# A nanobody against the strands and loops of a CPCC domain

A protein surface that mixes exposed backbone, hydrophobic side chains and charged loops poses a threefold problem. A partner must replace the hydrogen bonds that water supplied, cover nonpolar groups without crowding them, and accommodate the charges nearby. The target here, a cysteine-rich CPCC domain-containing protein from Actinomycetes, presented such a surface to a nanobody.

Target sequence: MSDVILRYPCVCCGHLTMNDGPGSYQICPVCFWQDDDVQLRWPDYSGGTNRPSLTEAQQNFQDYGACDEQSVEHVRRPEDDEPLDPSWRPVDSDRDRFEPKAVQLAAWPDDRTVLYWWRYRNTGFWRPAQ

Starting nanobody: QVQLQESGGGLVQPGGSLRLSCAASGFTVSKAVVSWVRQAPGEGREWVSTIRPGGGNTYYADSVEGRFTIARDNVKNTLYLLMDSLKSDDTAVYYCARASASGRRGGATYWGQGTQVTVSS

Here is the predicted structure of the unmutated complex.
Amino acid sequence: MSDVILRYPCVCCGHLTMNDGPGSYQICPVCFWQDDDVQLRWPDYSGGTNRPSLTEAQQNFQDYGACDEQSVEHVRRPEDDEPLDPSWRPVDSDRDRFEPKAVQLAAWPDDRTVLYWWRYRNTGFWRPAQ
Amino acid sequence: QVQLQESGGGLVQPGGSLRLSCAASGFTVSKAVVSWVRQAPGEGREWVSTIRPGGGNTYYADSVEGRFTIARDNVKNTLYLLMDSLKSDDTAVYYCARASASGRRGGATYWGQGTQVTVSS
């Protein structure tokens, strides 16, 4: 068995590039998103370490391949061991529910991966859409 | 090897000012994404400010915008956080952090040991 390095999805581009779970402040080499779990918990919040909000950064990546324009010269293509997480999808405002922007209604979870909106059925942290 | 060491914290009255320093070795501050992050007792980590390579690449959390200034001294290879108009809510341990690219060849984010800032009346 090869050494298993747990990889986490980048919430901006969906590739398994992150070496640690949410809040690591690592920079995804594919889209240059910095892992700020405040911007994960509140995806429309633009006051975190990244200039755009998460939802804006996801759109920017689709449009020009980086989380923001200043990062375009710093990004690279994903490597073979950095596949897209097959369950990942961008935030969908019609489907996903979050706390009001920067309003903390619940305590921070010990396991921050429960904040991954696309996994809400497995974690139960986010309320399902009605 | 990458090392970061914070200093300049202390006790200050509301409305006061402090300058935090982060001496860096093992990398060039002007070529890295470097941040200040703070943590109050019983709280999660809160991002404060980031400086990226190049000009005009400073960013601040909404809670500190207009009061804090991030800067670097490329000769001393040192990051600074100039804090003005301090409030009790600014009480925390302040860390500097050098972001690393993740992925196969990426490393961990490097953190300093932190410096305590206490704002009390």

All structures and binding outcomes described here came from computation, and none was measured.

In the starting model, the nanobody's framework residues V37, W47 and W111 gathered around target Y25, while its V33 and A99 rested against target I27. Its third binding loop, CDR3, paired with the backbone of that isoleucine through S100 and S102. Each design was built on the best so far, called the current lead.

## CDR3 along the target strand

Against the starting lead, A108G with T109Y likely lost on predicted binding. Binder A108 had grazed target Q26, and T109 had hydrogen-bonded to the backbone of target S24. The variant could not be placed reliably, so its contacts were unknown. Tyrosine may have been too long to preserve threonine's bond, or glycine may have loosened the loop. Neither was kept.

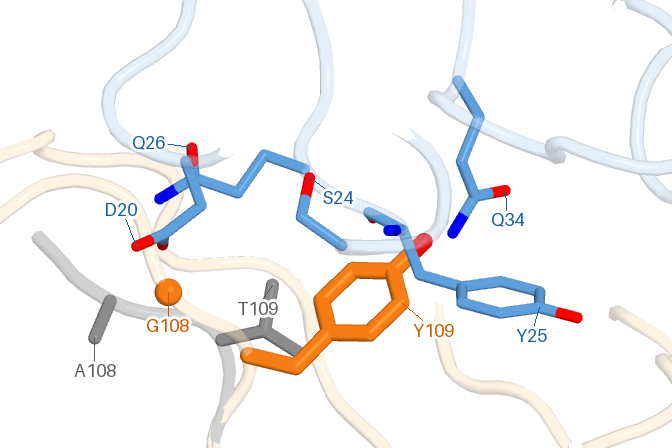
A108G and T109Y, overlaid on the earlier pose, with old side chains gray, new ones orange, and target D20, S24, Y25, Q26 and Q34 blue. Each close-up shows one of several predicted models, with close polar atoms joined by dashes; only those that persist from model to model count as bonds in the text.

For S102Y with T109N, the predicted outcome was a binder likely looser than the lead, which stayed unchanged. Binder S102 had bonded to the backbones of target T17 and I27 while nestling against M18 and Q26. No dependable pose emerged. A ring may not have fitted the serine's niche, although asparagine could also have disturbed the bond to target S24.

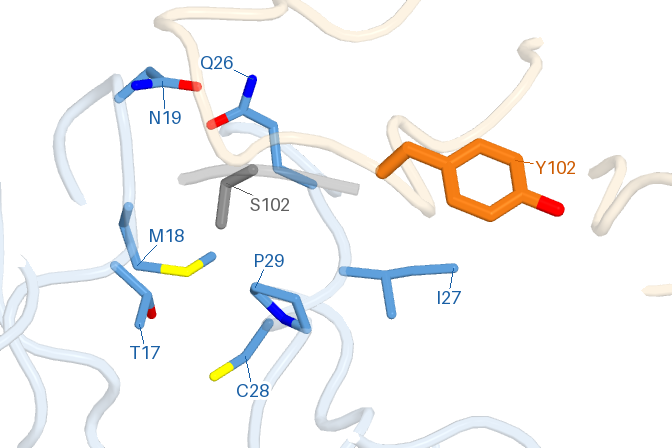
S102Y, overlaid on the earlier pose, among target T17, M18, N19, Q26 and I27.

## CDR1 beside target I27

V33M probably left the nanobody binding more tightly in the model, and it was carried forward. Both valine and methionine lay against target I27. With no new partner to explain the gain, the longer, more flexible side chain may simply have fitted the same hydrophobic surface better.

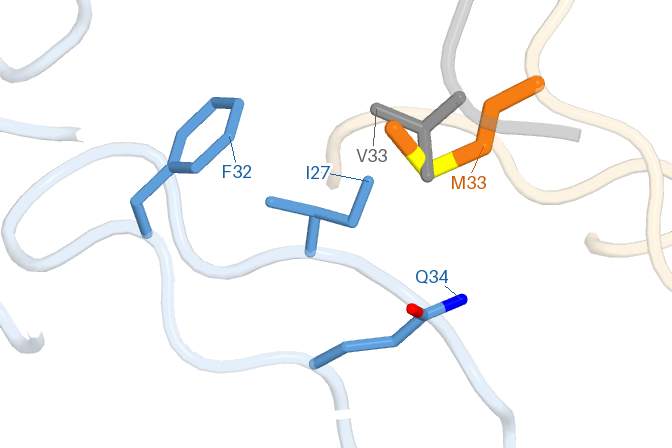
V33M beside target I27, F32 and Q34.

## The two flanks of CDR3

Against the current lead, G107P with A108R likely won on computed binding. Binder G107 had made a backbone hydrogen bond to target Q26. Proline instead bonded through its backbone to target N19 and pressed against T17, M18, Q26 and P29, while arginine, like alanine, only brushed target Q26. Elsewhere, binder A101 gained packing against target I27, P29 and F32, S100 lost its bond to target I27, and S102 lost its contacts with target T17 and Q26.

Proline may have stiffened the loop, and arginine may have suited this acidic target, but their shares could not be separated. Both entered the lead.

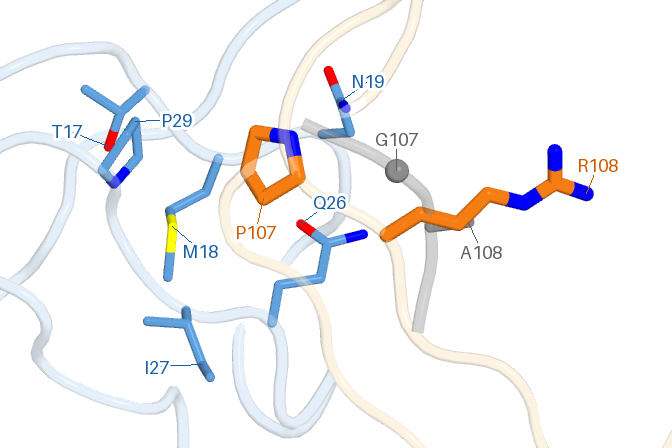
G107P and A108R near target T17, M18, N19, Q26 and P29, with the old binder overlaid on the new pose.

For R108N, the prediction was a binder likely far looser than the lead, so arginine stayed. Its faint contact with target Q26 did not explain so large a loss, and the variant had no reliable pose. Arginine's charge and reach may have mattered near target D20.

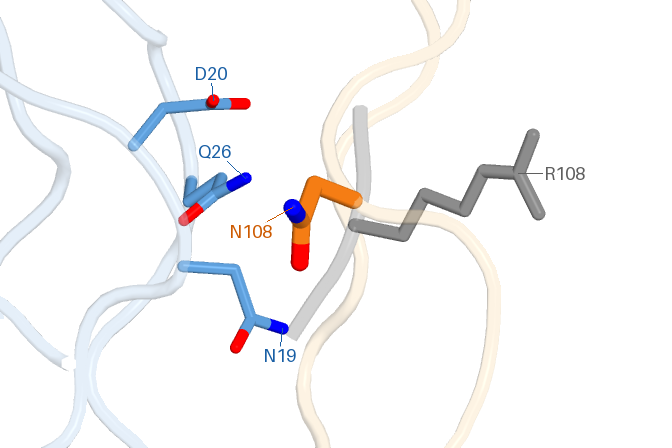
R108N, overlaid on the earlier pose, near target N19, D20 and Q26.

A99Y probably left the modelled nanobody binding much less tightly, and it was discarded. Alanine had touched target I27, whereas tyrosine leaned on target Y25. Packing disappeared between binder A101 and target P29, binder P107 and target M18, and binder T109 and target Y25. These scattered losses suggested that making room for the ring disturbed the wider loop.

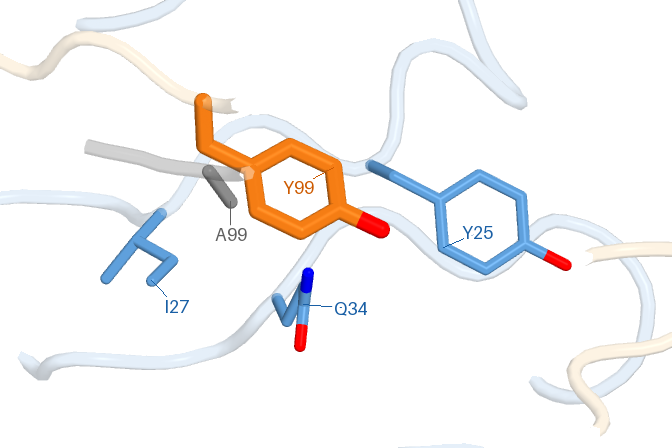
A99Y among target Y25, I27 and Q34.

Against the current lead, R52K with P107A likely tied on predicted binding and was not adopted. In CDR2, lysine lost arginine's hydrogen bond to target Q70. Alanine gave up proline's packing but bonded through its backbone to target N19 and Q26. Binder A101 left target P29 and F32, and binder R104 replaced R105 in bonding to target N19. New backbone bonds from binder G42 to target Q104 and binder S100 to target I27 may have offset the losses.

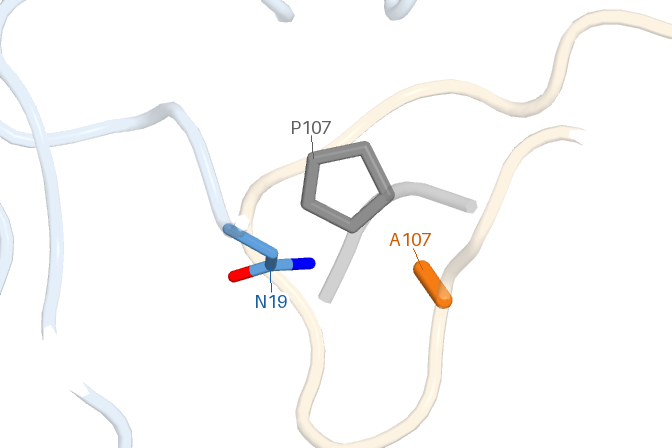
P107A beside target N19, with the old binder overlaid on the new pose.

For G106E, the computed outcome was a binder likely looser than the lead, and glycine was retained. Glycine had skimmed target R7 and N19, and glutamate skimmed only N19. Binder A101 lost its packing with target P29 and F32, as did binder R105 with target I5. The loop may have needed glycine's backbone freedom, or tolerated negative charge poorly.

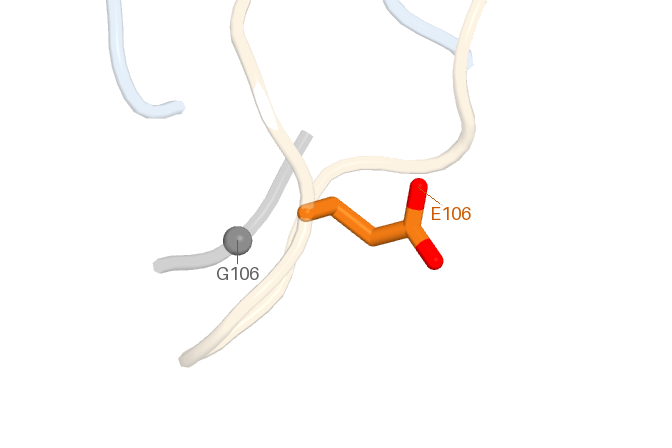
G106E, with the old binder overlaid on the new pose and no target residue near enough to draw.

R108G with T109R probably left the nanobody binding far less tightly in the model, and both were dropped. Binder R108 had lightly touched target Q26, while T109 had bonded to the backbones of target S24, Y25 and Q26 and rested on Y25. No trustworthy pose was found. Moving the arginine along by one position apparently could not make up for removing both original side chains.

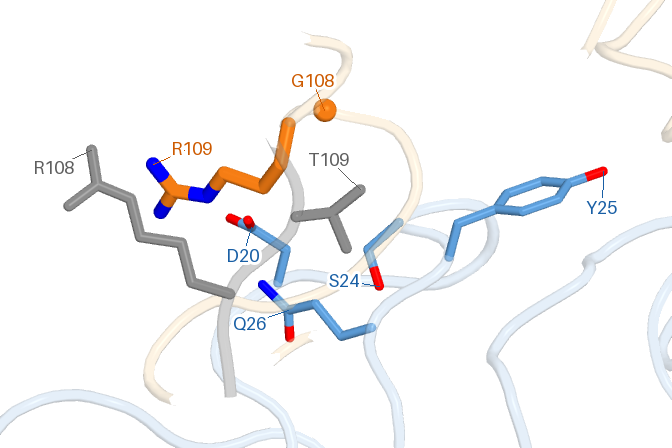
R108G and T109R, overlaid on the earlier pose, near target D20, S24, Y25 and Q26.

## The CDR1 periphery

Against the current lead, K31E likely won on predicted binding and was carried forward. Neither lysine nor glutamate held a steady contact with the target, and the only change elsewhere was that binder R105 left target I5. The contacts did not explain the benefit of this charge reversal.

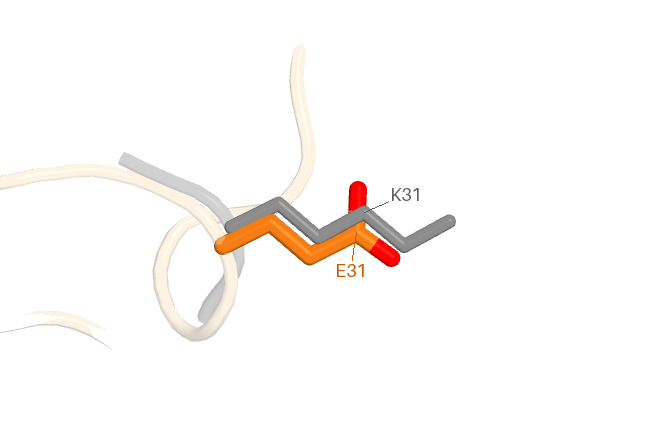
K31E, with no target residue near enough to draw.

## CDR3 near target I27 and F32

For A99H, the modelled outcome was a binder likely far looser than the lead, so alanine remained. It had sat against target I27, whereas the histidine variant could not be positioned with confidence. Together with the tyrosine result, this suggested little room at binder position 99.

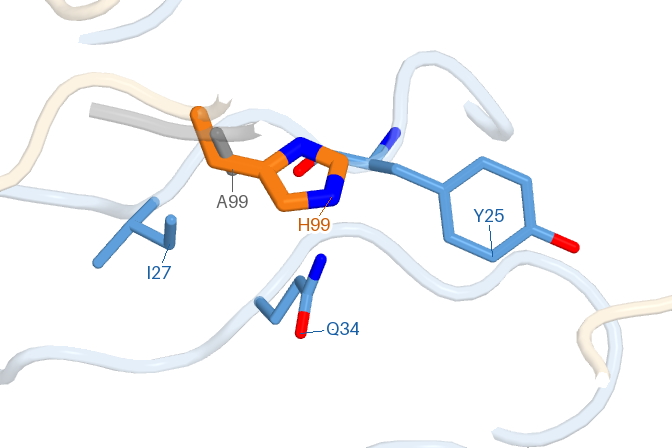
A99H near target Y25, I27 and Q34.

A101V with G103R probably tightened computed binding, and the pair joined the lead. Valine kept alanine's partners, target I27, P29 and F32, while offering them more nonpolar surface. Binder G103 had lacked a steady contact, but R103 bonded through its backbone to target N19. Binder S100 regained its bond to target I27, and S102 its contacts with target T17 and Q26.

In exchange, binder Y59 and A99 lost their packing with target R51 and I27, respectively, and binder R105 lost its bond to target N19. The loop may have seated better overall, though neither replacement could be credited alone.

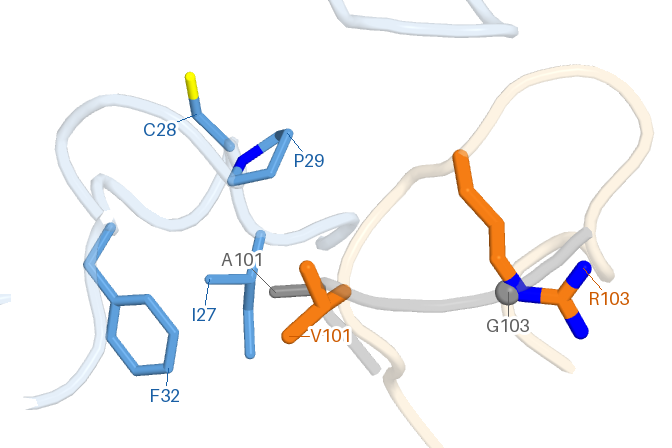
A101V and G103R with target I27, C28, P29 and F32.

## CDR2 beside target R51

Against the current lead, R52Y with Y59R likely tied on modelled binding and was not kept. Binder position 52 exchanged a glancing contact with target F32 for one with target R51. Binder Y59 had only grazed target R51 and Q70, whereas R59 bonded to the backbone of target T49 and lay against R51. Repulsion between the arginines may have cancelled the benefit.

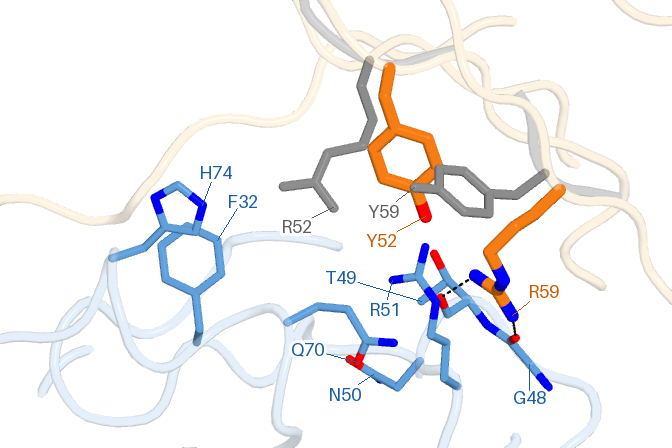
R52Y and Y59R near target F32, T49, R51 and Q70.

## Polar surroundings of CDR3

For S102T with R103Y, the prediction was a binder likely looser than the lead, and neither was retained. Threonine preserved serine's bonds to target T17 and I27 and its packing with Q26, but lost M18. Tyrosine lost the backbone bond to target N19, merely brushing it and target R7. Either loss could have been responsible.

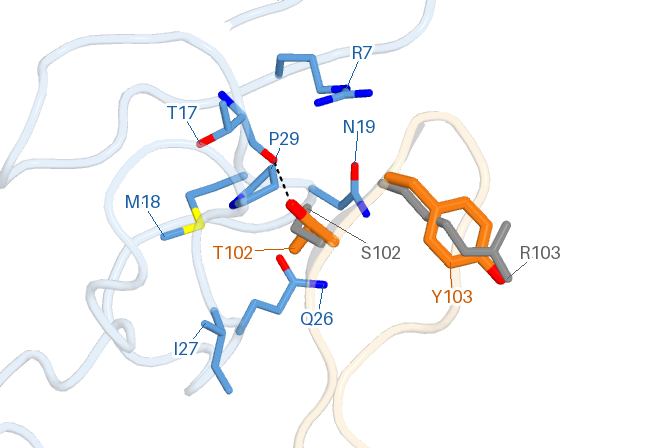
S102T and R103Y among target R7, T17, M18, N19, Q26 and I27.

A99E probably left the nanobody binding far less tightly, as predicted, and was rejected. Alanine by then only skimmed target Y25 and Q34, and glutamate yielded no reliable pose. Burying a charge may have been costly, but excess size was the simplest explanation shared with tyrosine and histidine.

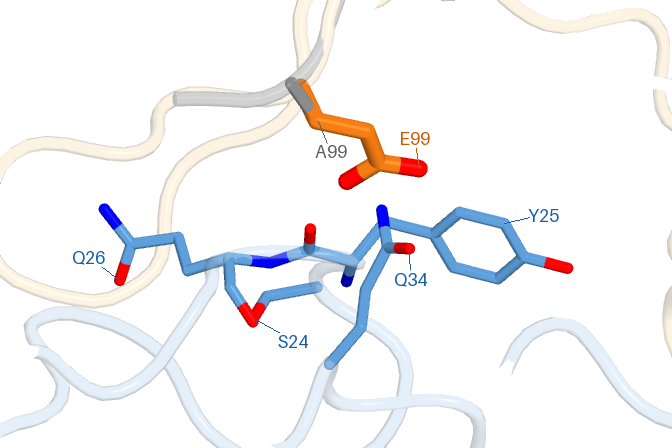
A99E, overlaid on the earlier pose, near target S24, Y25, Q26 and Q34.

Against the current lead, S102D with R104D likely lost on predicted binding and was set aside. Binder S102 had engaged target T17, M18, Q26 and I27, while binder R104 had bonded to the backbone of target D3 and formed a salt bridge with D81. Neither aspartate held a steady contact. Binder S100 and V101 also let go of target I27, and binder G42 of target Q104, although binder Y59, A99 and P107 regained packing. Repulsion from the target's acids and loss of the serine's fit were both plausible causes.

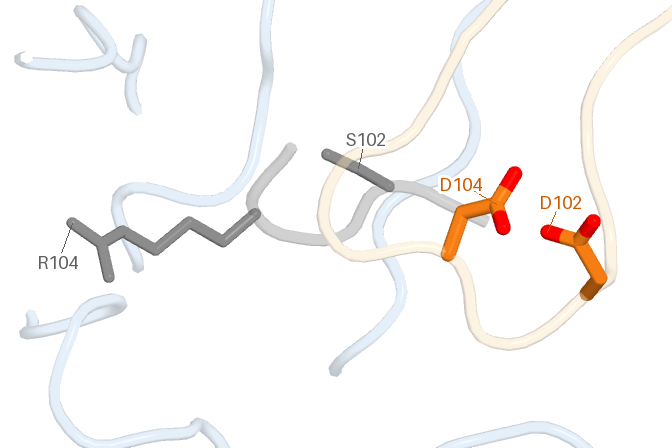
S102D and R104D, with the old binder overlaid on the new pose and no target residue near enough to draw.

## The interface as a whole

The best design carried K31E, V33M, A101V, G103R, G107P and A108R. It was predicted to bind far better than the starting nanobody, with a confidently modelled interface.

Final nanobody: QVQLQESGGGLVQPGGSLRLSCAASGFTVSEAMVSWVRQAPGEGREWVSTIRPGGGNTYYADSVEGRFTIARDNVKNTLYLLMDSLKSDDTAVYYCARASVSRRRGPRTYWGQGTQVTVSS

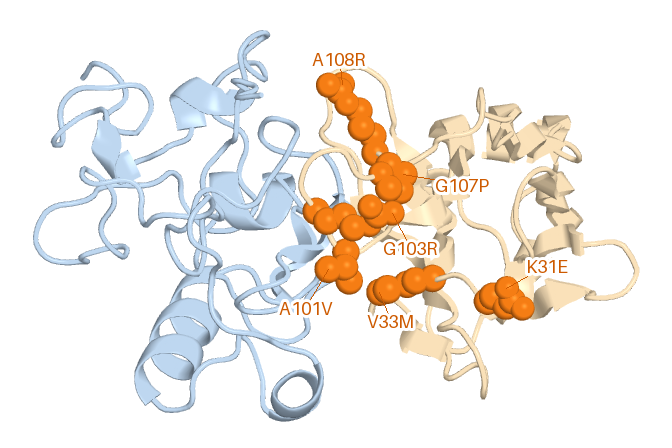
The final complex, with the target pale blue, the binder pale orange, and side chains that differ from the start as orange spheres.

The predictions favored a hydrophobic center bordered by backbone hydrogen bonds. Binder V37, W47 and W111, which were never varied, covered target Y25. Methionine at binder position 33 suited target I27, and a compact nonpolar side chain at 101 met target I27, P29 and F32. Small hydroxyl-bearing residues, binder S100, S102 and T109, followed the target backbone. Positive charge appeared useful at binder 104 and 108, where arginines formed salt bridges with target D81 and D20 in the final model. Glutamate was preferred to lysine at binder 31 for unexplained reasons, while the paired replacements tried at 52 with 59 or 107 made little difference.

The clearest things to avoid in the binder were a bulky side chain at 99 and the loss of arginine at 108. The predictions also favored glycine over glutamate at 106, and disfavored every design that replaced S102 or T109, although neither was ever changed alone.